Nanobody mutations against phenylglyoxylate dehydrogenase subunit alpha

The target is the NADH-dependent phenylglyoxylate dehydrogenase subunit alpha from Desulfotomaculum sp.

Target sequence: MVEEYHTDDAEYILMTNGSAAGNVKSVIDEARVAGLKVGLARIRLFRPYPREEIVRILKGKKACGVIDRSICLGWNCGHLFMEARAAMAGEEGMPKILSFIDGLSSMDITKEHIELALGMTMAAGNGEPVEETNWLSWE

Starting nanobody, numbered sequentially along its chain: EVKLVESGGGLVQPGGSLRLSCAASGSDFFPFTMGWYRQTPGKQRDLVADIVNGFKKRYGDSVKGRFTISRDNTKNTVYLQMNSLKPEDTAVYYCYGATLRGVEYWGQGTQVTVSS

Co-folded model of the target and the binder:
């Protein structure tokens, strides 16, 4: 099951598996007031992976920024990011997908981190070179 | 290469209005921060207003309520609407932009003079 917040008309999607959703929705609301077409896809059930819903939401979007609280051992990127990228592999209209690592070891996922992730996601979707994996809380 | 081109400066009477424009050129450029600083002789550049993270507006205390920043993302252009101008707003106004990687760009500056 995927919770969608303003995804139907979005050009840019933030994706999370839920623990910071209130802060993400608040940032999306502010960006929408500023005229930016941004939305949230919140994954409620990670297993089994909701592949068909994710493909439907992301297809044709400019970019998706995936905020993970955990990393894949040996891959140096987020679990949710890897699954989203695998789901979109070979699909038409695949967006630029970025990995953001945040909130490791009980650290907070702040509005400032989400604002940065959104800005980076939009920059990537407009063709600016952006690192694929970004660490928002590192200590 | 990113280039910032400013326009709209000039002479205006107290209480008047001006609108500054700054166009950013460069294919695939999405400035992470764009805005305006101003400088009077012998002083550091002060923030007037900017838009950070693509949408978050900030204003200097002395201009809050009188100046409005806006951005046209389709033209990569930022505007500064300056209302209720005062003599103390007299300065060179610089367009400022920064990429996500922290690379900074400055315009050449445009003079704004508020005088009877």
């Amino acid at each position: 099951m995927v919770e969608e917040y303003h995804t139907d008309d979005a050009e840019y999607i933030l994706m999370t598996n839920g623990s910071a959703a209130g802060n993400v929705k608040s940032v999306i609301d502010e960006a929408r007031v500023a005229g930016l077409k941004v939305g949230l896809a919140r994954i409620r059930l990670f297993r089994p992976y909701p592949r068909e819903e994710i493909v439907r939401i992301l297809k044709g979007k400019k970019a998706c920024g995936v905020i993970d609280r955990s990393i894949c051992l040996g891959w140096n990127c987020g679990h949710l990011f890897m699954e989203a990228r695998a789901a979109m592999a070979g699909e038409e209209g695949m967006p630029k997908i970025l990995s953001f690592i945040d909130g490791l070891s009980s650290m907070d996922i702040t509005k400032e981190h989400i604002e940065l992730a959104l800005g980076m996601t939009m920059a990537a979707g407009n063709g600016e070179p952006v690192e694929e994996t970004n660490w928002l809380s590192w200590e | 290469e990113v280039k910032l081109v400013e326009s709209g400066g000039g002479l205006v009477q107290p209480g008047g209005s001006l609108r500054l424009s700054c166009a950013a050129s460069g294919s695939d450029f999405f400035p992470f921060t764009m805005g305006w600083y101003r400088q009077t002789p012998g002083k550091q550049r002060d923030l007037v207003a900017d838009i950070v993270n693509g949408f978050k507006k900030r204003y200097g205390d002395s201009v809050k309520g009188r100046f409005t920043i806006s951005r046209d993302n389709t033209k990569n252009t930022v505007y500064l609407q300056m209302n209720s101008l005062k003599p103390e707003d007299t300065a060179v106004y610089y367009c400022y932009g920064a990429t996500l990687r922290g690379v900074e760009y400055w315009g050449q500056g445009t003079q704004v003079t508020v005088s009877s």

All structures and binding outcomes here are computational predictions rather than measurements.

1. Q: Does predicted binding rise after the binder mutations F32W, F55R and L100V? A: No, it falls. In the starting design, which is the first parent, Phe32 rests on target Leu116 and Gly119, Phe55 on target Glu30, Ala31, Leu36 and Leu118, and Leu100 on target Met120 and Val130. The mutant cannot be placed reliably on the target. A charged arginine may suit the largely nonpolar patch around Phe55 poorly, but any of the three mutations could contribute.

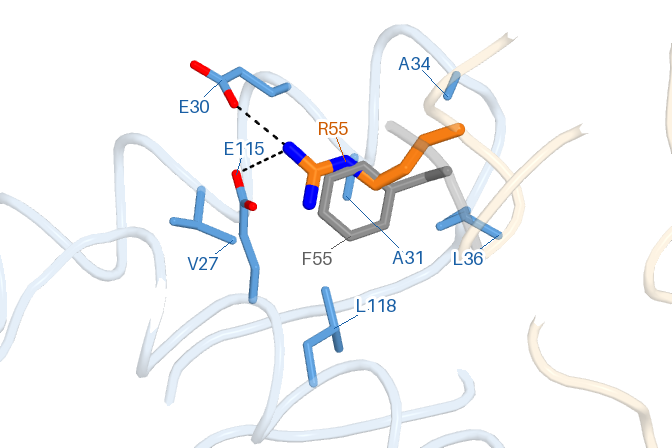
Binder mutation F55R, with the old side chain in gray, the new one in orange and target residues, including Glu30, Leu36 and Leu118, in blue. Only one of the repeated predictions is pictured each time, with dashes for its possible hydrogen bonds; the discussion ignores those that don't recur across predictions.

2. Q: Is there any binding benefit from F55W? A: Yes, a large predicted benefit. Trp55, in the binder's CDR2 loop, keeps all of phenylalanine's partners and adds target Val27, Glu115 and Met122. It also forms a hydrogen bond to the backbone of Glu115. The larger ring probably fills this helical site better, and it offers an NH donor that phenylalanine lacks. Elsewhere, binder Phe30 trades target Asn126 for Glu128. This mutant becomes the parent.

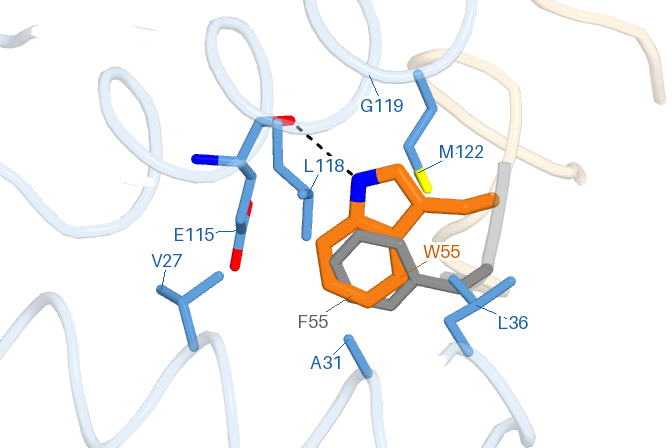
F55W among target Val27, Leu36, Glu115, Leu118 and Met122.

3. Q: Would F30H, W55G and L100Y together make the binder better or worse? A: Far worse, by prediction. No dependable complex emerges, so the new contacts are unknown. Glycine removes the whole ring that lies against target Val27, Leu36, Leu118 and Met122, a likely cost. However, the binder residues touching target Glu128, Met120 and Val130 change too. The parent stays.

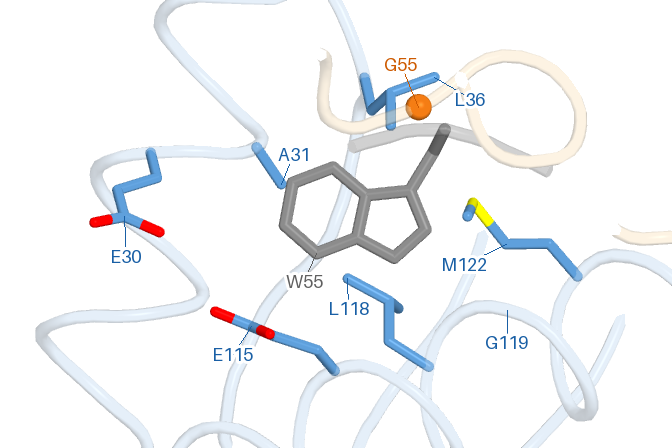
W55G laid onto the parent's pose, beside target Leu36, Glu115, Leu118 and Met122.

4. Q: Does modelled binding rise after F30I and T33N? A: Yes, it rises sharply. Both positions lie in the binder's CDR1. Phe30 touches target Glu128 in the parent, whereas Ile30 has no lasting target contact, and neither threonine nor asparagine has one at position 33. The contacts do not explain the gain, and neither mutation can be credited alone. Both pass into the new parent.

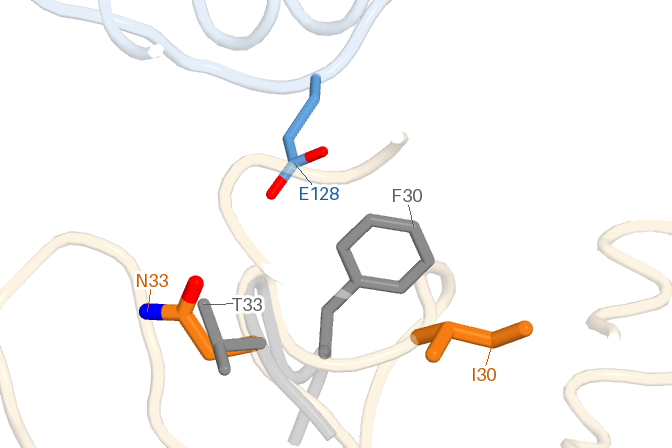
F30I and T33N, shown with target Glu128.

5. Q: Do N53H, W55S and L100R bring any binding benefit? A: None. They are a large predicted liability. In the parent, Asn53 lies against target Glu115 and Leu116, Trp55 fills its nonpolar site, and Leu100 meets target Met120. The mutant has no trustworthy bound arrangement. A small polar serine is unlikely to replace tryptophan's packing, though its effect cannot be separated from the others.

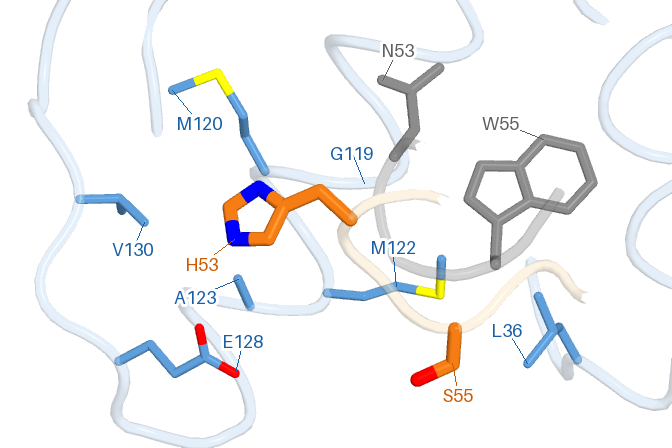
W55S and N53H, with target residues including Leu36, Met120, Met122 and Glu128.

6. Q: Would F29K and F32S strengthen or weaken binding? A: They are predicted to weaken it greatly. The parent's Phe29 lies on the target loop at Gly127 and Glu128, while its Phe32 covers the target helix at Leu116, Gly119 and Met120. Neither Lys29 nor Ser32 holds a steady contact. Giving up both CDR1 rings with nothing in return plausibly explains the drop, and the parent is kept.

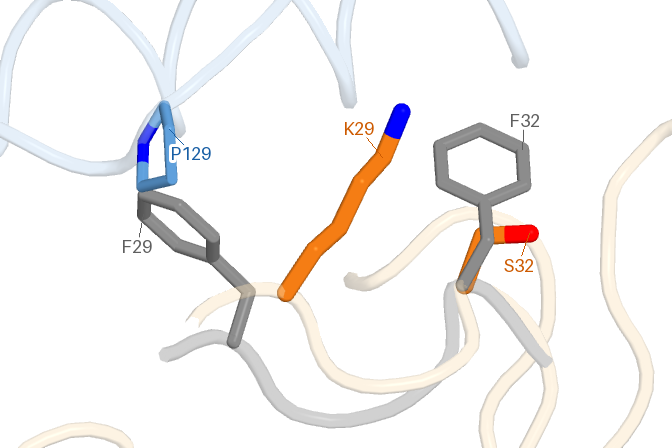
F29K and F32S with target Pro129, the parent laid onto the mutant's pose.

7. Q: Does computed binding rise with N53D and L100Y? A: No, it falls steeply. Binder Asp53 still touches target Glu115 and Leu116, but it now puts a negative charge beside that glutamate. In CDR3, Tyr100 keeps the contact with target Met120 and adds a hydrogen bond to the backbone of target Glu131. Charge repulsion is a reasonable suspect, although the tyrosine may also cost something despite its new bond.

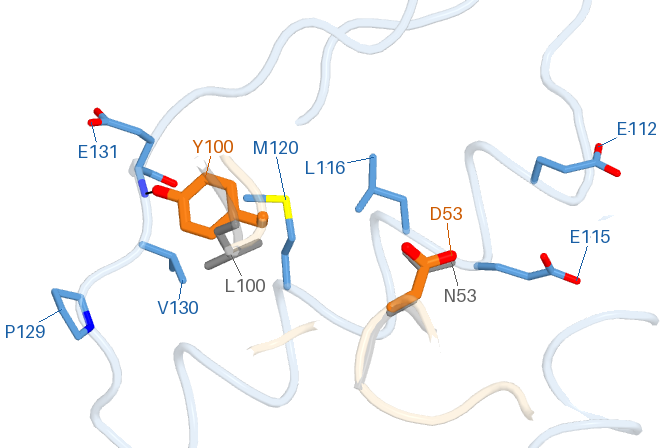
N53D and L100Y, with target Glu115, Leu116, Met120 and Glu131.

8. Q: Is anything gained from F29M, K56R and L100H? A: No, predicted binding is far weaker. Binder Met29 lets go of the target loop, and His100 only grazes target Leu116 and Met120. Arg56 preserves lysine's salt bridges to target Glu30 and Glu115, but neighbouring Trp55 loses its hydrogen bond to the target backbone. Conserving the charge apparently cannot offset these scattered losses.

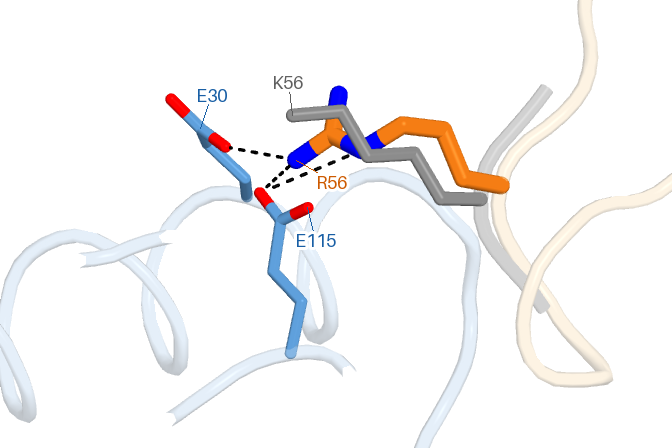
K56R with target Glu30 and Glu115.

9. Q: Would K56M alone make the binder better or worse? A: Worse, in the prediction. Methionine still lies against target Glu115, but it cannot form the salt bridges that binder Lys56 makes with target Glu30 and Glu115. Because the two side chains are similar in size, the result suggests that the positive charge itself matters. Lys56 stays.

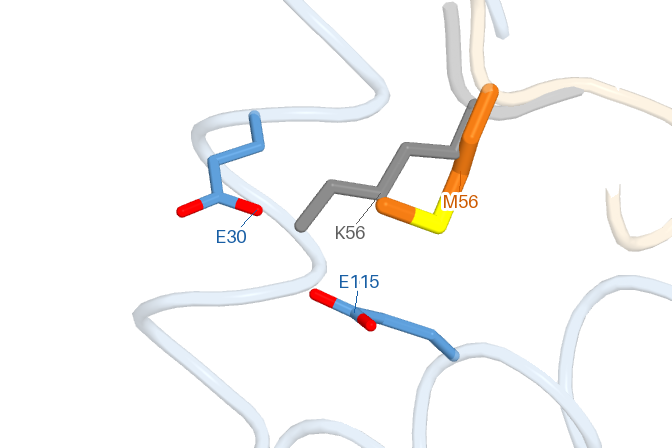
K56M with target Glu30 and Glu115.

10. Q: Does predicted binding rise after N53A? A: No, it falls a long way. Binder Ala53 keeps the contact with target Glu115 but loses Leu116, and the nanobody shifts. Its Phe32 leaves target Gly119 and Met120 and picks up Glu112, while its Leu100 comes off Met120. Asparagine may therefore help seat the whole binder, which would explain why trimming it affects other loops.

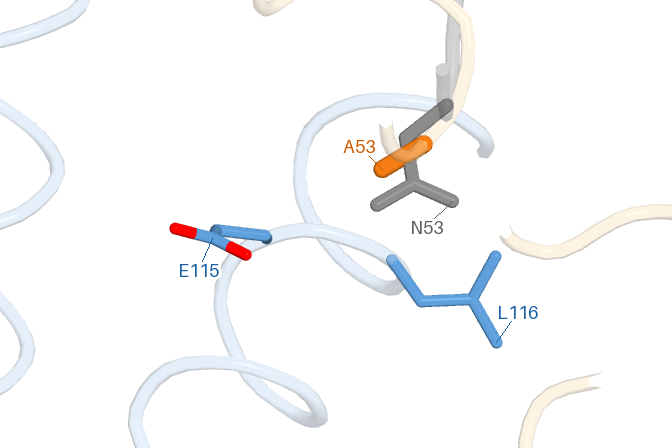
N53A beside target Glu115 and Leu116.

11. Q: Is there any binding benefit from F29L? A: None. It is a predicted liability. Leucine is hydrophobic too, yet it fails to maintain the contacts of binder Phe29 with target Gly127 and Glu128. A flat aromatic ring probably reaches and covers this loop better than a shorter, branched side chain.

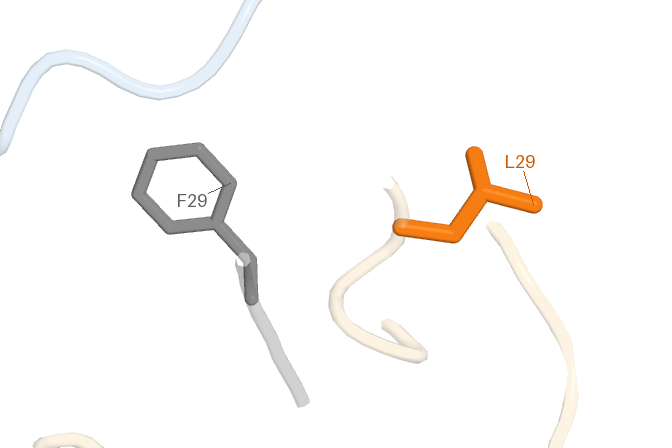
F29L, with the parent laid onto the mutant's pose and no target residue close enough to draw.

12. Q: Would F32T and N53Y help or hurt binding? A: They are expected to hurt it badly. Binder Thr32 merely brushes target Leu116, where phenylalanine covers Leu116, Gly119 and Met120. Tyr53 retains asparagine's partners. Binder Asn73 gains a hydrogen bond to target Glu128, and binder Leu100 reaches Leu116. These additions seem too little to repay the lost packing, though the bulk of Tyr53 could also be at fault.

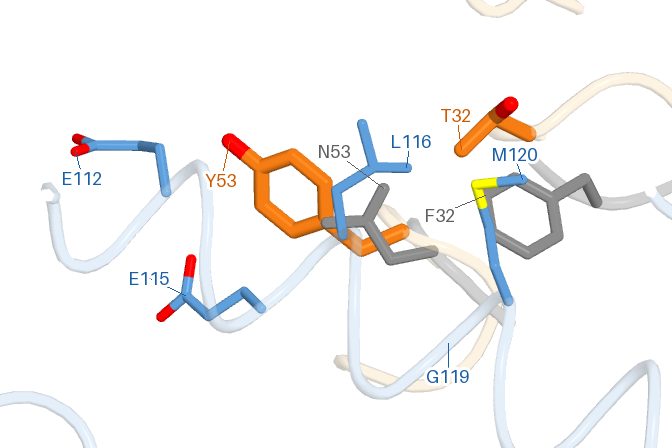
N53Y and F32T, with target Glu115, Leu116, Gly119 and Met120.

13. Q: Does modelled binding rise with F32D, N53G and L100T? A: No, it drops heavily. Binder Asp32 and Gly53 only skim the target helix, and Thr100 sits against target Leu116 and Leu136 instead of Met120. The binder moves, gaining a salt bridge from its Arg58 to target Glu112 but losing the one from its Lys56 to Glu115. Shrinking three side chains at once probably leaves too little to hold the parent's position.

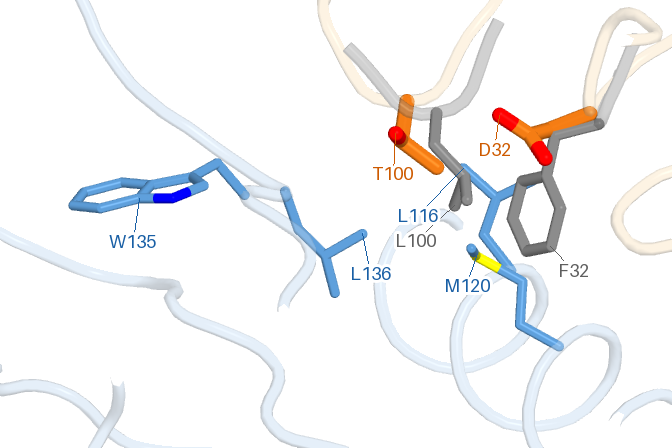
L100T and F32D with target Leu116, Met120, Trp135 and Leu136, the parent laid onto the mutant's pose.

14. Q: Does L100F by itself offer any benefit? A: None. It carries a large predicted penalty. Binder Phe100 touches target Met120 just as leucine does, and binder Ile30 gains a contact with target Pro129. The larger ring finds no new partner in this parent, but the contacts do not account for so large a loss. The parent is unchanged.

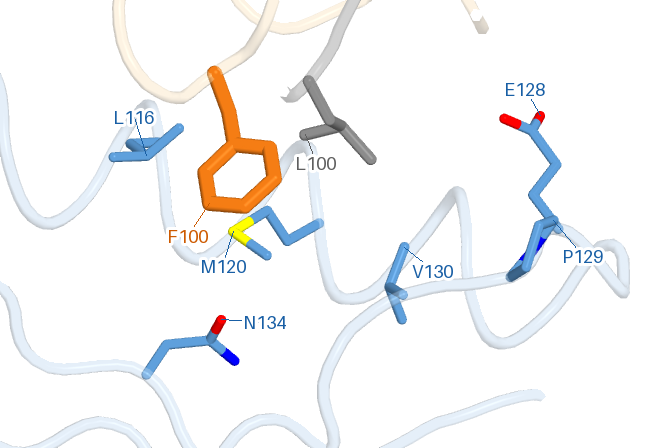
L100F among target Leu116, Met120, Pro129 and Val130.

15. Q: Would D28R, F32Y and W55G make the binder better or worse? A: Much worse, as computed. The parent's Asp28 has no stable target contact, whereas its Phe32 and Trp55 both lie against the target's helices. The mutant's placement is too uncertain to interpret. Removing tryptophan again coincides with an unreliable complex, which suggests an anchoring role, although other mutations again accompany it.

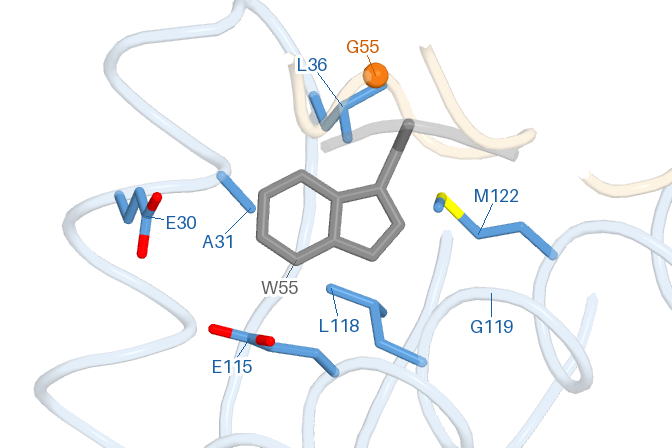
W55G overlaid on the parent's pose, with target Ala31, Leu36, Leu118 and Met122.

16. Q: Does predicted binding rise after F29Y, F32N and L100F? A: Yes, it rises, and this mutant becomes the parent. Binder Tyr29 extends the target loop contact from Gly127 and Glu128 to Pro129. Phe100 now covers target Leu116, Gly119 and Met120, formerly the patch under Phe32, along with Ala123. Asn32 also touches Ala123, and both it and Phe100 make backbone hydrogen bonds to target Glu128. Binder Thr99 and Arg101 add loop contacts, while Trp55 gains target Ala34 but loses Glu30 and its hydrogen bond. Since L100F alone fares badly, the smaller residue at position 32 may make room for the ring, though no mutant isolates that pairing.

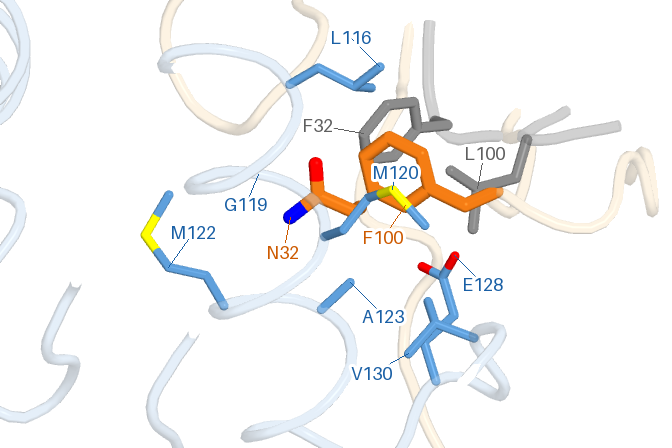
L100F and F32N, with target Leu116, Gly119, Met120, Ala123 and Glu128.

17. Q: Is there any benefit from D28W, W55M and F100R? A: None. Together they are a severe predicted liability. The parent's Asp28 only brushes target Asn126 and Gly127, but its Trp55 and Phe100 cover broad nonpolar surfaces. No convincing complex is found for the mutant. Flexible methionine and charged arginine are probably poor substitutes for those rings, though the individual costs are unknown.

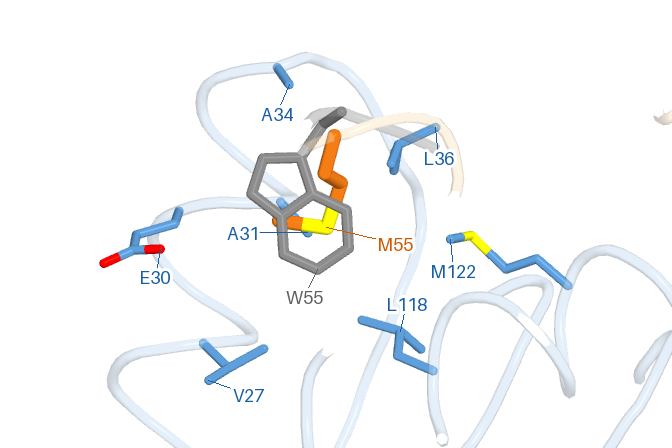
W55M laid onto the parent's pose, among target Val27, Ala34, Leu36, Leu118 and Met122.

18. Q: Would F100V strengthen or weaken binding? A: It is predicted to weaken it greatly. Binder Val100 keeps target Met120 and the backbone hydrogen bond to Glu128, but exchanges Leu116, Gly119 and Ala123 for packing against Glu128 and Val130. Binder Asn53 also loses target Glu115, and Trp55 loses target Val27 and Ala34 while regaining Glu30. Valine seems too small to span the helix in this arrangement, so Phe100 stays.

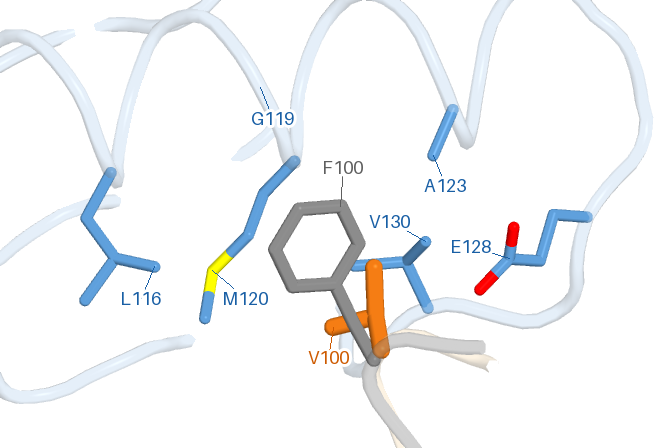
F100V with target Leu116, Met120, Ala123, Glu128 and Val130.

The best design overall is mutant 16, which carries F29Y, F30I, F32N, T33N, F55W and L100F. It is predicted to bind far better than the starting nanobody, and its interface is modelled with confidence.

Final sequence: EVKLVESGGGLVQPGGSLRLSCAASGSDYIPNNMGWYRQTPGKQRDLVADIVNGWKKRYGDSVKGRFTISRDNTKNTVYLQMNSLKPEDTAVYYCYGATFRGVEYWGQGTQVTVSS

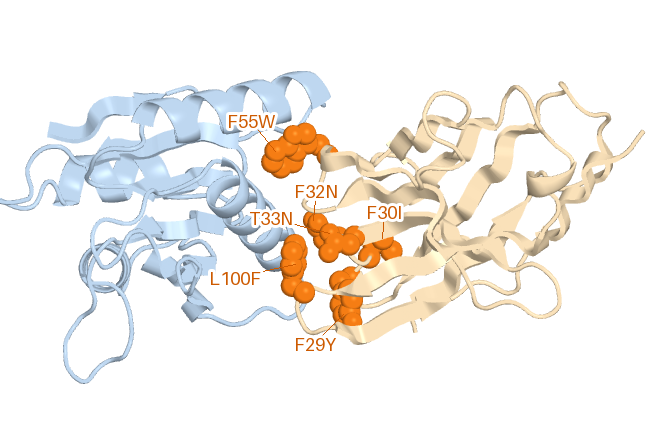
The whole final complex, with the target in pale blue, the binder in pale orange and side chains that differ from the start as orange spheres.

Against this target, the predictions favor large aromatic side chains on the helices, supported by complementary charge. The clearest preference is tryptophan at binder position 55, against target Val27, Leu36, Leu118 and Met122. Beside it, they favor a positive Lys56 to pair with target Glu30 and Glu115, and a neutral Asn53 against Glu115. At binder position 29, they favor an aromatic ring on the target loop around Gly127 and Glu128. Binder Ile30 and Asn33 are favored as a pair, for reasons the contacts leave open.

The target patch of Leu116, Gly119 and Met120 appears to want one phenylalanine, from binder position 32 or 100. The best design supplies it from 100, in company with Asn32 and Tyr29. The predictions argue against placing phenylalanine at both positions or at neither, shrinking Trp55, neutralizing Lys56, trimming Asn53 and, less certainly, putting a negative charge beside target Glu115.